The target is the endoribonuclease YbeY from an unclassified member of the Spirochaetota. Its site spans strands, a helical segment and loops, mixing aromatic and aliphatic side chains with acidic ones.

Target sequence: MQKIVDISYQKEEYKKIISIKEIEEWSKEIIAQARLENVFFSIFFCDDKTMTELNKNYRDIDKTTDVLSFSQIEGEEIIWTNKKFIGDIVISMPQAVRQSEEIGKPAQSEVKLLILHGFLHLLGYDHETDDGEMDTIQKEYLKMLGETIE

Starting minibinder, 83 residues: MDRDERKKHVIAAAKRVIKRAQGVIGSGFGKKNEDEAVELIRRAERLIKELEESGDEAQQEVLILLLYIIIKKLEKALKRLEQ

In silico complex, binder last:
Amino acid sequence: MQKIVDISYQKEEYKKIISIKEIEEWSKEIIAQARLENVFFSIFFCDDKTMTELNKNYRDIDKTTDVLSFSQIEGEEIIWTNKKFIGDIVISMPQAVRQSEEIGKPAQSEVKLLILHGFLHLLGYDHETDDGEMDTIQKEYLKMLGETIE
Amino acid sequence: MDRDERKKHVIAAAKRVIKRAQGVIGSGFGKKNEDEAVELIRRAERLIKELEESGDEAQQEVLILLLYIIIKKLEKALKRLEQ
């Protein structure tokens, strides 16, 4: 199996919420739905302290958030072997868990949604500057992939 | 790309943008924006050293991301100086 995503957990306990295998399978489906070939990206699951530090440095917001994305598509192209690196997704696992509890969904399902959301950000979709375009394409991906948004 | 490749890439990218920024600073007027760029360069050089010395995988991920943020800020500062 060719590696399409590099996954890092700041804490081992995060693996219990969603495993490397589950993330690899989900990422493969998302990439296929986007009609992309030979791409690679990374996902880092962290705690709120780390997310707050990253969010403070990245957006000048001294608060945690659920997902941050660092796109490489606009910068220098990174080709490693025969794959293009498109960027980094960072997810706060505690924030994802809290969000899943608020809406009554399994934590695994919320993490999958955040991965999709972060992936679309890597491709250049932006909630703040579009007219709901990102929400529309996110729903289309979930529909085509058989996931239910609750 | 694994973490070692991402580490090498971000360090190289940081060094390239630092060099470009130093070239602009050395050939222009002393401005308030140049002070910001000098501070960003200093922070980037410290992060590079920390990343090169770090053996902890989670710390390396954070340092890689922080360095990427500094690169973006330096690129933005350079864009302003070019206007």

The binder's first helix lies against target Ile78, Trp80 and Phe85, and its third against target Phe44, Leu54, Asn57 and Phe70. All structures and effects on binding here are a prediction model's estimates, not measurements. Substitutions are always in the binder, and each round is compared with the best design so far.

Round 1 changes Arg3 to Leu and Ala58 to Gly, and the result is expected to be a much weaker binder. Leu3 cannot keep arginine's hydrogen bond to target Ser8, and Gly58 lacks the methyl group that rested on target Gln10. Glycine may also loosen the third helix, though the two effects cannot be separated.

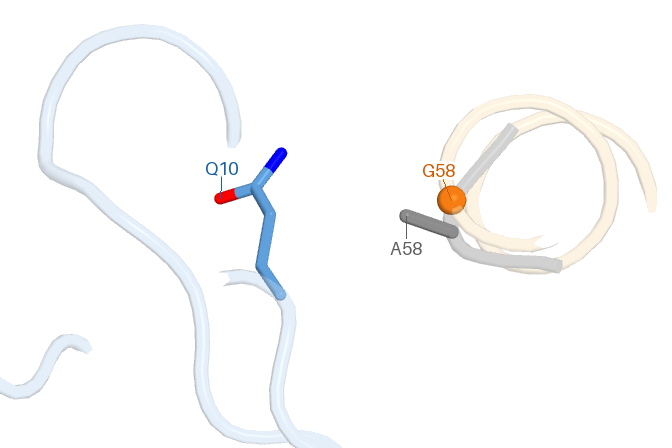
Ala58 to Gly beside target Gln10, with the old side chain in gray, the new in orange and target residues in blue. Dashes in these pictures mark polar contacts in a single prediction; a bond that most other predictions lack is treated as absent in the text.

Round 2, Arg6 to His with His9 to Ser, is predicted to bind about as tightly. Position 6 gives up salt bridges to target Asp6 and Asp88, but the histidine lies against target Trp80 and Phe85. Both new residues hydrogen-bond to the backbone of target Ile79, which may offset the loss. The starting design stays.

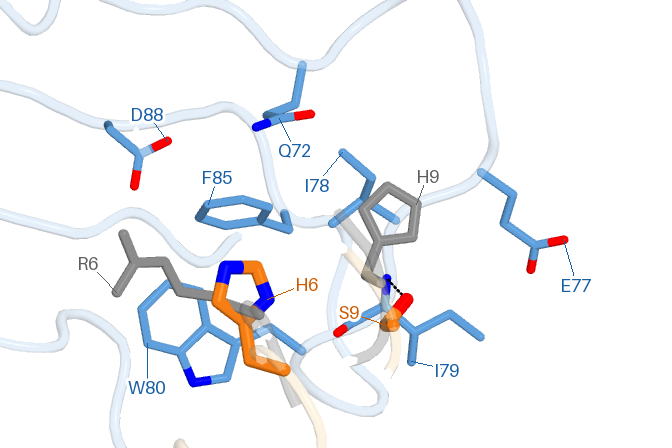
Arg6 to His and His9 to Ser near target Ile79, Trp80, Phe85 and Asp88.

Round 3 pairs Glu5 to Phe with Ile69 to Tyr and underperforms badly in silico. Glu5 lay against target Trp80, and Ile69 nestled among target Asn57, Tyr58 and Phe70. A tyrosine may be too bulky there, but no reliable pose emerges to show it.

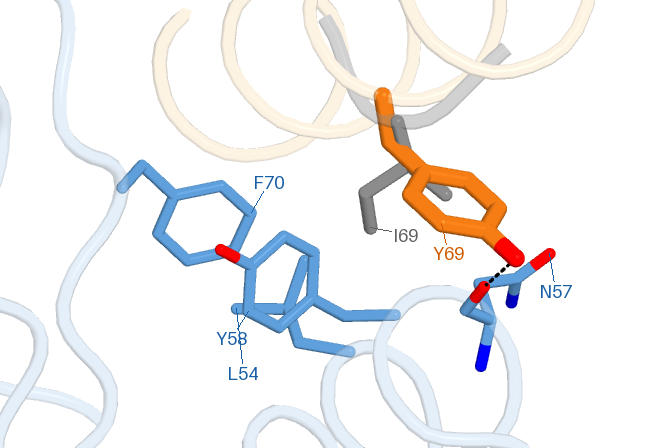
Ile69 to Tyr near target Asn57, Tyr58 and Phe70.

In round 4, Glu5 to Ala and Arg6 to Gly are computed to be strongly unfavorable, again leaving the pose uncertain. Trimming these side chains presumably removes the packing on target Trp80 and Phe85 along with the arginine's salt bridges.

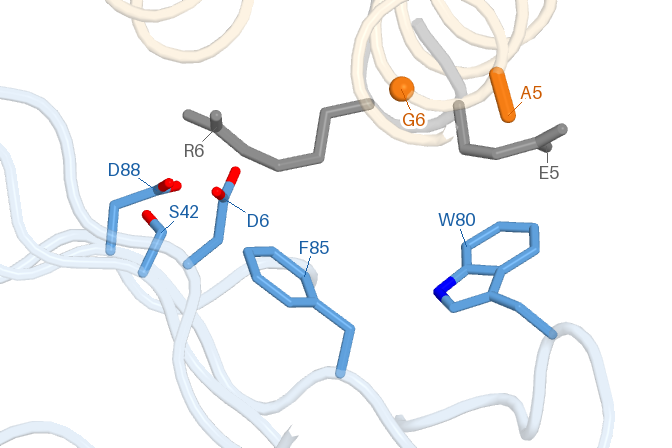
Arg6 to Gly and Glu5 to Ala near target Asp6, Trp80, Phe85 and Asp88.

Round 5 tries Arg3 to Ser and Lys73 to Thr, which are predicted to weaken binding. Ser3 no longer hydrogen-bonds to target Ser8, and Thr73 loses lysine's hydrogen bond to the backbone of target Asn57. Both replacements are polar but probably too short to reach.

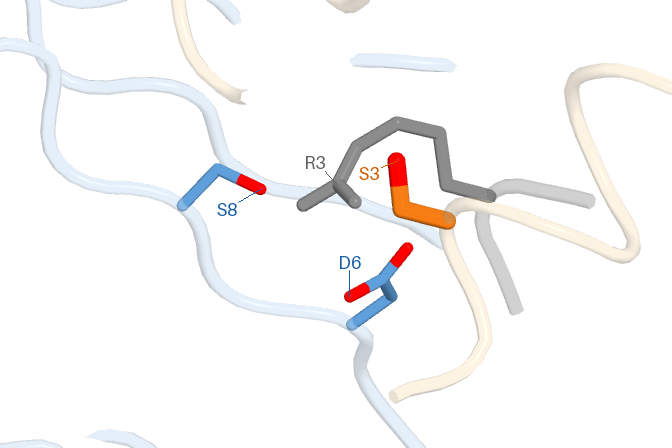
Arg3 to Ser near target Asp6 and Ser8.

With His9 to Met and Leu65 to His, round 6 is expected to be a far weaker binder, and it cannot be placed with confidence. His9 touched target Ile78, while Leu65 sat among target Leu54, Phe70, Asp88 and Val90. That mostly nonpolar pocket plausibly suits leucine better than a polar ring.

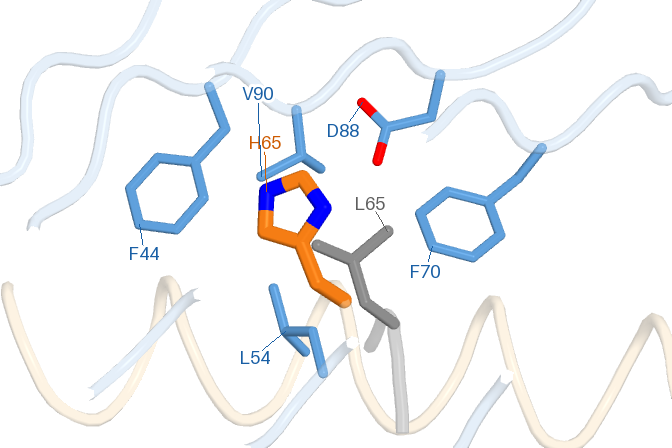
Leu65 to His among target Leu54, Phe70, Asp88 and Val90.

Round 7 makes Glu61 to Arg and Val62 to Thr, and the design is predicted to bind more tightly. Glu61 held a negative charge close to target Asp6. Arg61 instead forms salt bridges with target Asp6 and Asp88 and hydrogen bonds with target Ser8 and Ser42, while still lying on target Phe44. Thr62 rests on target Thr50, whereas valine touched Phe44. Binder Arg3 also gains a salt bridge to target Asp6 as binder Arg6 loses its own.

Turning repulsion into attraction is the likeliest explanation, although neither substitution is tested alone. Both are carried forward in the new best design so far.

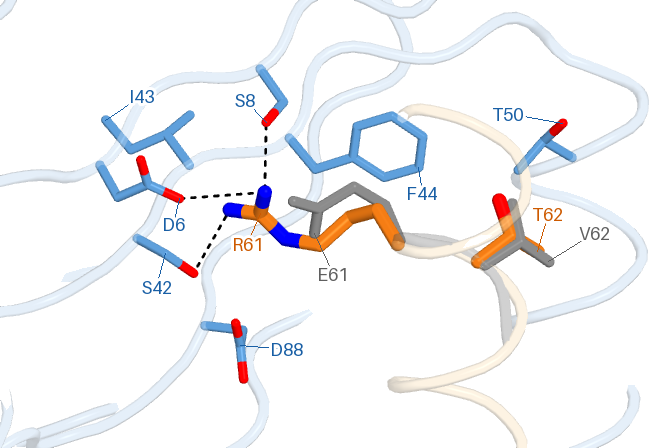
Glu61 to Arg and Val62 to Thr near target Asp6, Ser8, Ser42, Phe44, Thr50 and Asp88.

Round 8, His9 to Thr with Ala58 to Asn, underperforms by a wide margin in silico. Thr9 only grazes target Ile78. Asn58 adds a hydrogen bond to the backbone of target Gln10 but loses alanine's contact with target Phe44. Asparagine also favors helices less than alanine does, which may outweigh the new bond.

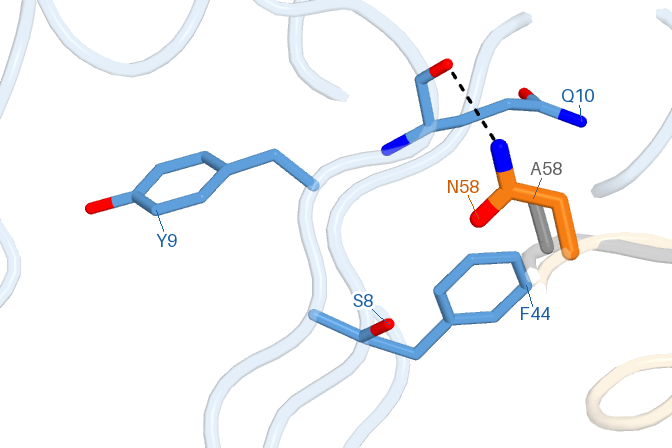
Ala58 to Asn near target Gln10 and Phe44.

In round 9, Glu57 to Asn and Thr62 to Ile are predicted to weaken binding greatly. Asn57 of the binder loses glutamate's faint contact with target Ser8, while Ile62 touches both target Phe44 and Thr50. Binder Arg3 lets go of target Asp6 and Ile7, but these changes do not clearly explain so large a drop.

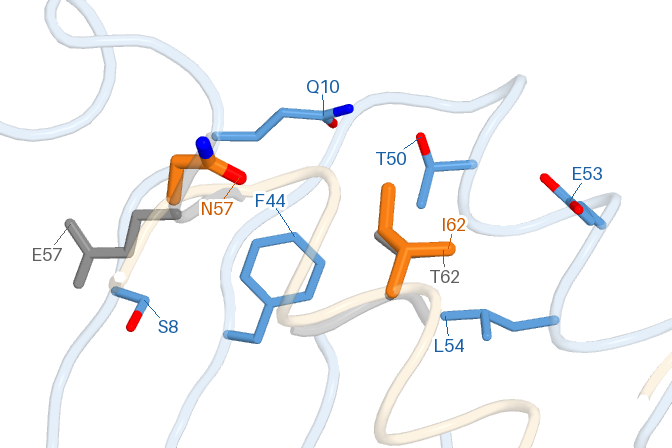
Thr62 to Ile and Glu57 to Asn near target Ser8, Phe44 and Thr50.

Round 10 combines Thr62 to Gly with Leu66 to Phe and is computed to be highly unfavorable. Gly62 gives up target Thr50 and may destabilize its helix. Phe66 keeps target Glu53 and Leu54 but loses target Asn57, suggesting that the rigid ring fits this surface less well.

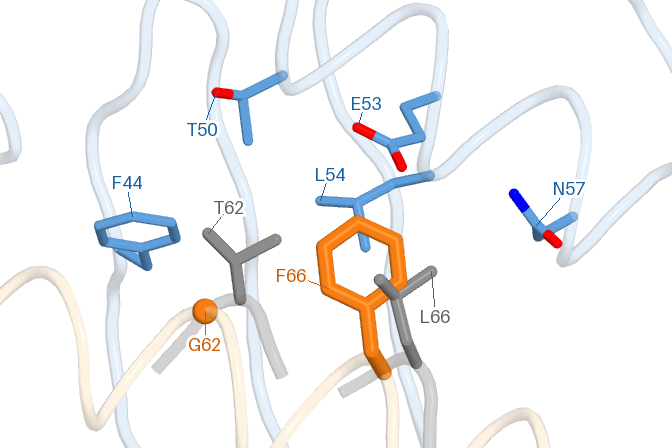
Leu66 to Phe and Thr62 to Gly near target Thr50, Glu53, Leu54 and Asn57.

Round 11 introduces Arg43 to Glu and Leu65 to Tyr, giving what is expected to be a much weaker binder. Glu43 loses the hydrogen bond to target Asn57. Tyr65 keeps leucine's partners and adds target Phe44 and Val90, yet touching more need not mean fitting better, and the ring may crowd the pocket.

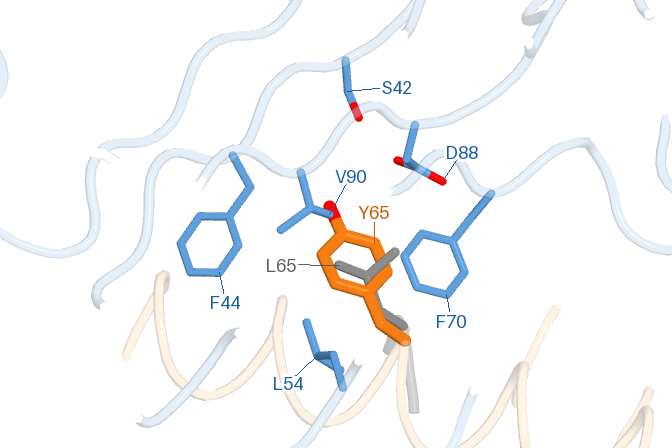
Leu65 to Tyr among target Phe44, Leu54, Phe70, Asp88 and Val90.

Round 12, Arg3 to Leu with Val10 to Ile, outperforms the best design so far in silico. Leu3 abandons arginine's salt bridge to target Asp6 and hydrogen bonds to target Ile7 and Ser8, while Ile10 just brushes target Ile73. The substituted residues' own contacts do not explain the gain.

Elsewhere, binder Met1 and Glu5 regain target Phe40 and Trp80, so the first helix may be better seated. Both substitutions are kept. Since Leu3 is tolerated here, Gly58 becomes the likelier cause of the loss in round 1, although the background differs.

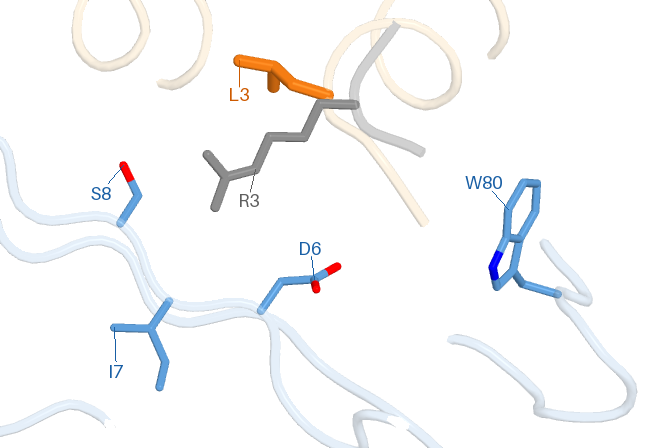
Arg3 to Leu near target Asp6, Ile7 and Ser8.

In round 13, Leu65 to Ser and Glu75 to Asp are predicted to make binding far weaker. Ser65 retains target Leu54 but no longer reaches target Phe70 or Asp88, probably leaving the pocket underfilled. Asp75 also brings its negative charge near target Glu74.

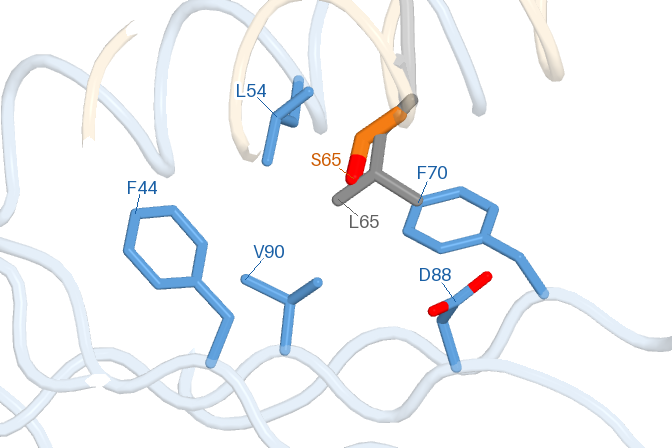
Leu65 to Ser among target Leu54, Phe70 and Asp88.

Round 14 changes Arg6 to Ala and Glu75 to Gln, and it underperforms sharply in silico. Ala6 touches target Trp80 but loses the salt bridge to target Asp88 and the packing on target Phe85. Gln75 meets target Glu77, while binder Arg16 loses its salt bridge to target Glu76. The lost charge pairs may account for the decline.

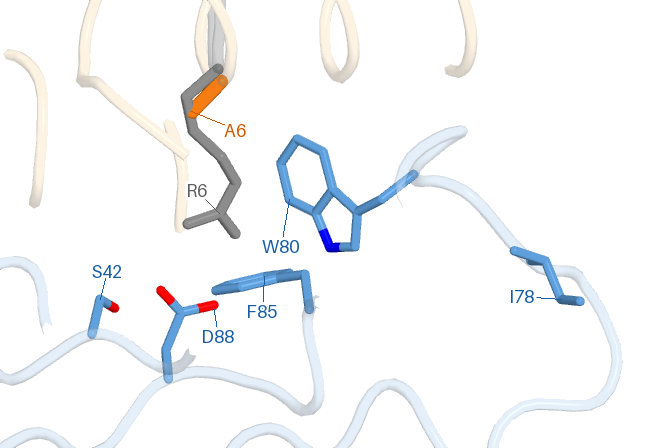
Arg6 to Ala near target Trp80, Phe85 and Asp88.

Round 15, His9 to Thr with Tyr68 to Phe, is computed to be roughly neutral. The pose shifts: Thr9 trades target Glu76 and Ile78 for Trp80. Phe68 keeps target Phe70, loses the hydrogen bond to the backbone of target Ser71, and reaches target Ile79 and Trp80. New nonpolar packing seems to balance the lost polar contacts, and the pair is not carried forward.

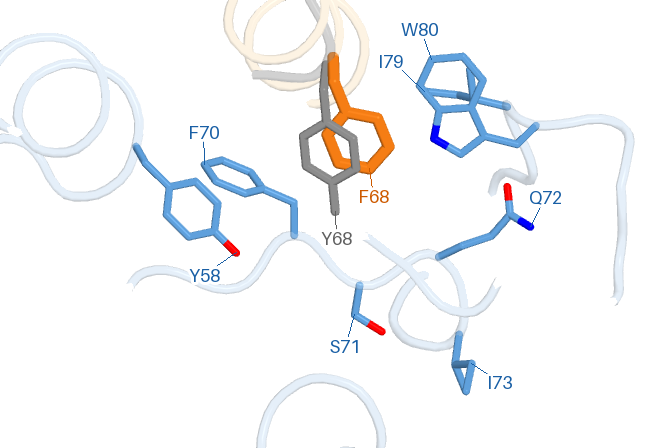
Tyr68 to Phe near target Phe70, Ser71, Ile79 and Trp80.

Round 16 pairs Arg6 to Ala with Ala13 to Lys and is expected to be a much weaker binder. Ala6 makes no lasting contact, and Lys13 scarcely meets target Glu76, against which alanine fitted. A nearby opposite charge does not guarantee a salt bridge. The similar result in round 14 points toward Ala6 as a shared cause.

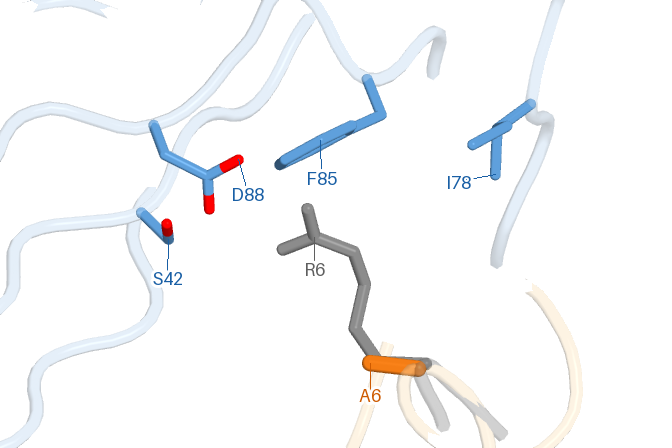
Arg6 to Ala near target Phe85 and Asp88.

In round 17, Arg6 to Leu and Leu66 to Lys are computed to be very unfavorable, with no dependable pose. Leucine cannot replace the salt bridge to target Asp88, and Lys66 would put a charge where leucine lay against target Leu54. Either could be responsible.

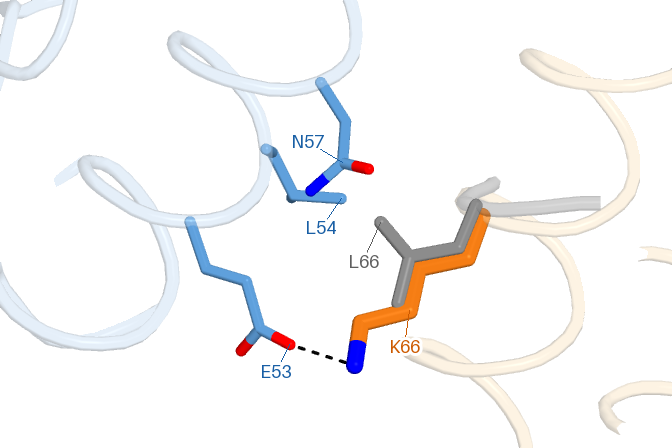
Leu66 to Lys near target Glu53, Leu54 and Asn57.

The best design overall comes from round 12 and carries Arg3 to Leu, Val10 to Ile, Glu61 to Arg and Val62 to Thr. It is predicted to bind far more tightly than the start, with a confidently modelled interface.

Final sequence: MDLDERKKHIIAAAKRVIKRAQGVIGSGFGKKNEDEAVELIRRAERLIKELEESGDEAQQRTLILLLYIIIKKLEKALKRLEQ

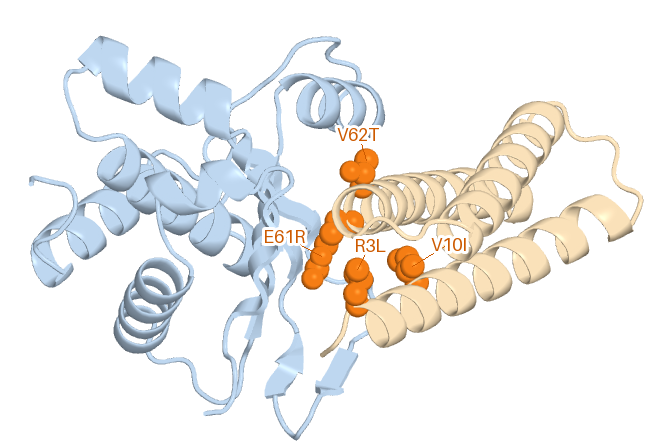
The final complex, with the target in pale blue, the binder in pale orange and the side chains that differ from the start as orange spheres.

The predictions favor a binder whose third helix supplies medium-sized aliphatic side chains: Leu65 against target Leu54 and Phe70, Leu66 along the target helix, and Ile69 beside target Tyr58. They favor small residues near target Phe44 and Thr50, namely binder Ala58 and Thr62. Position 68 holds an aromatic ring against target Phe70, and binder Arg43 and Lys73 hydrogen-bond to target Asn57.

Near target Asp6 and Asp88, the predictions favor positive charge. Arginine is preferred to glutamate at binder position 61, although the final model shows it packing on target Ser8 and Phe44 without the earlier salt bridges. Binder Arg6 pairs with target Asp88 and covers Phe85, and only histidine, alongside Ser9, replaces it without predicted loss. Binder Arg16 pairs with target Glu76, while position 3 needs no direct contact.

The changes to avoid, all inferred from paired substitutions, are glycine in the contacting helices, polar or bulky residues in place of the third helix's leucines and Ile69, and alanine or leucine at position 6.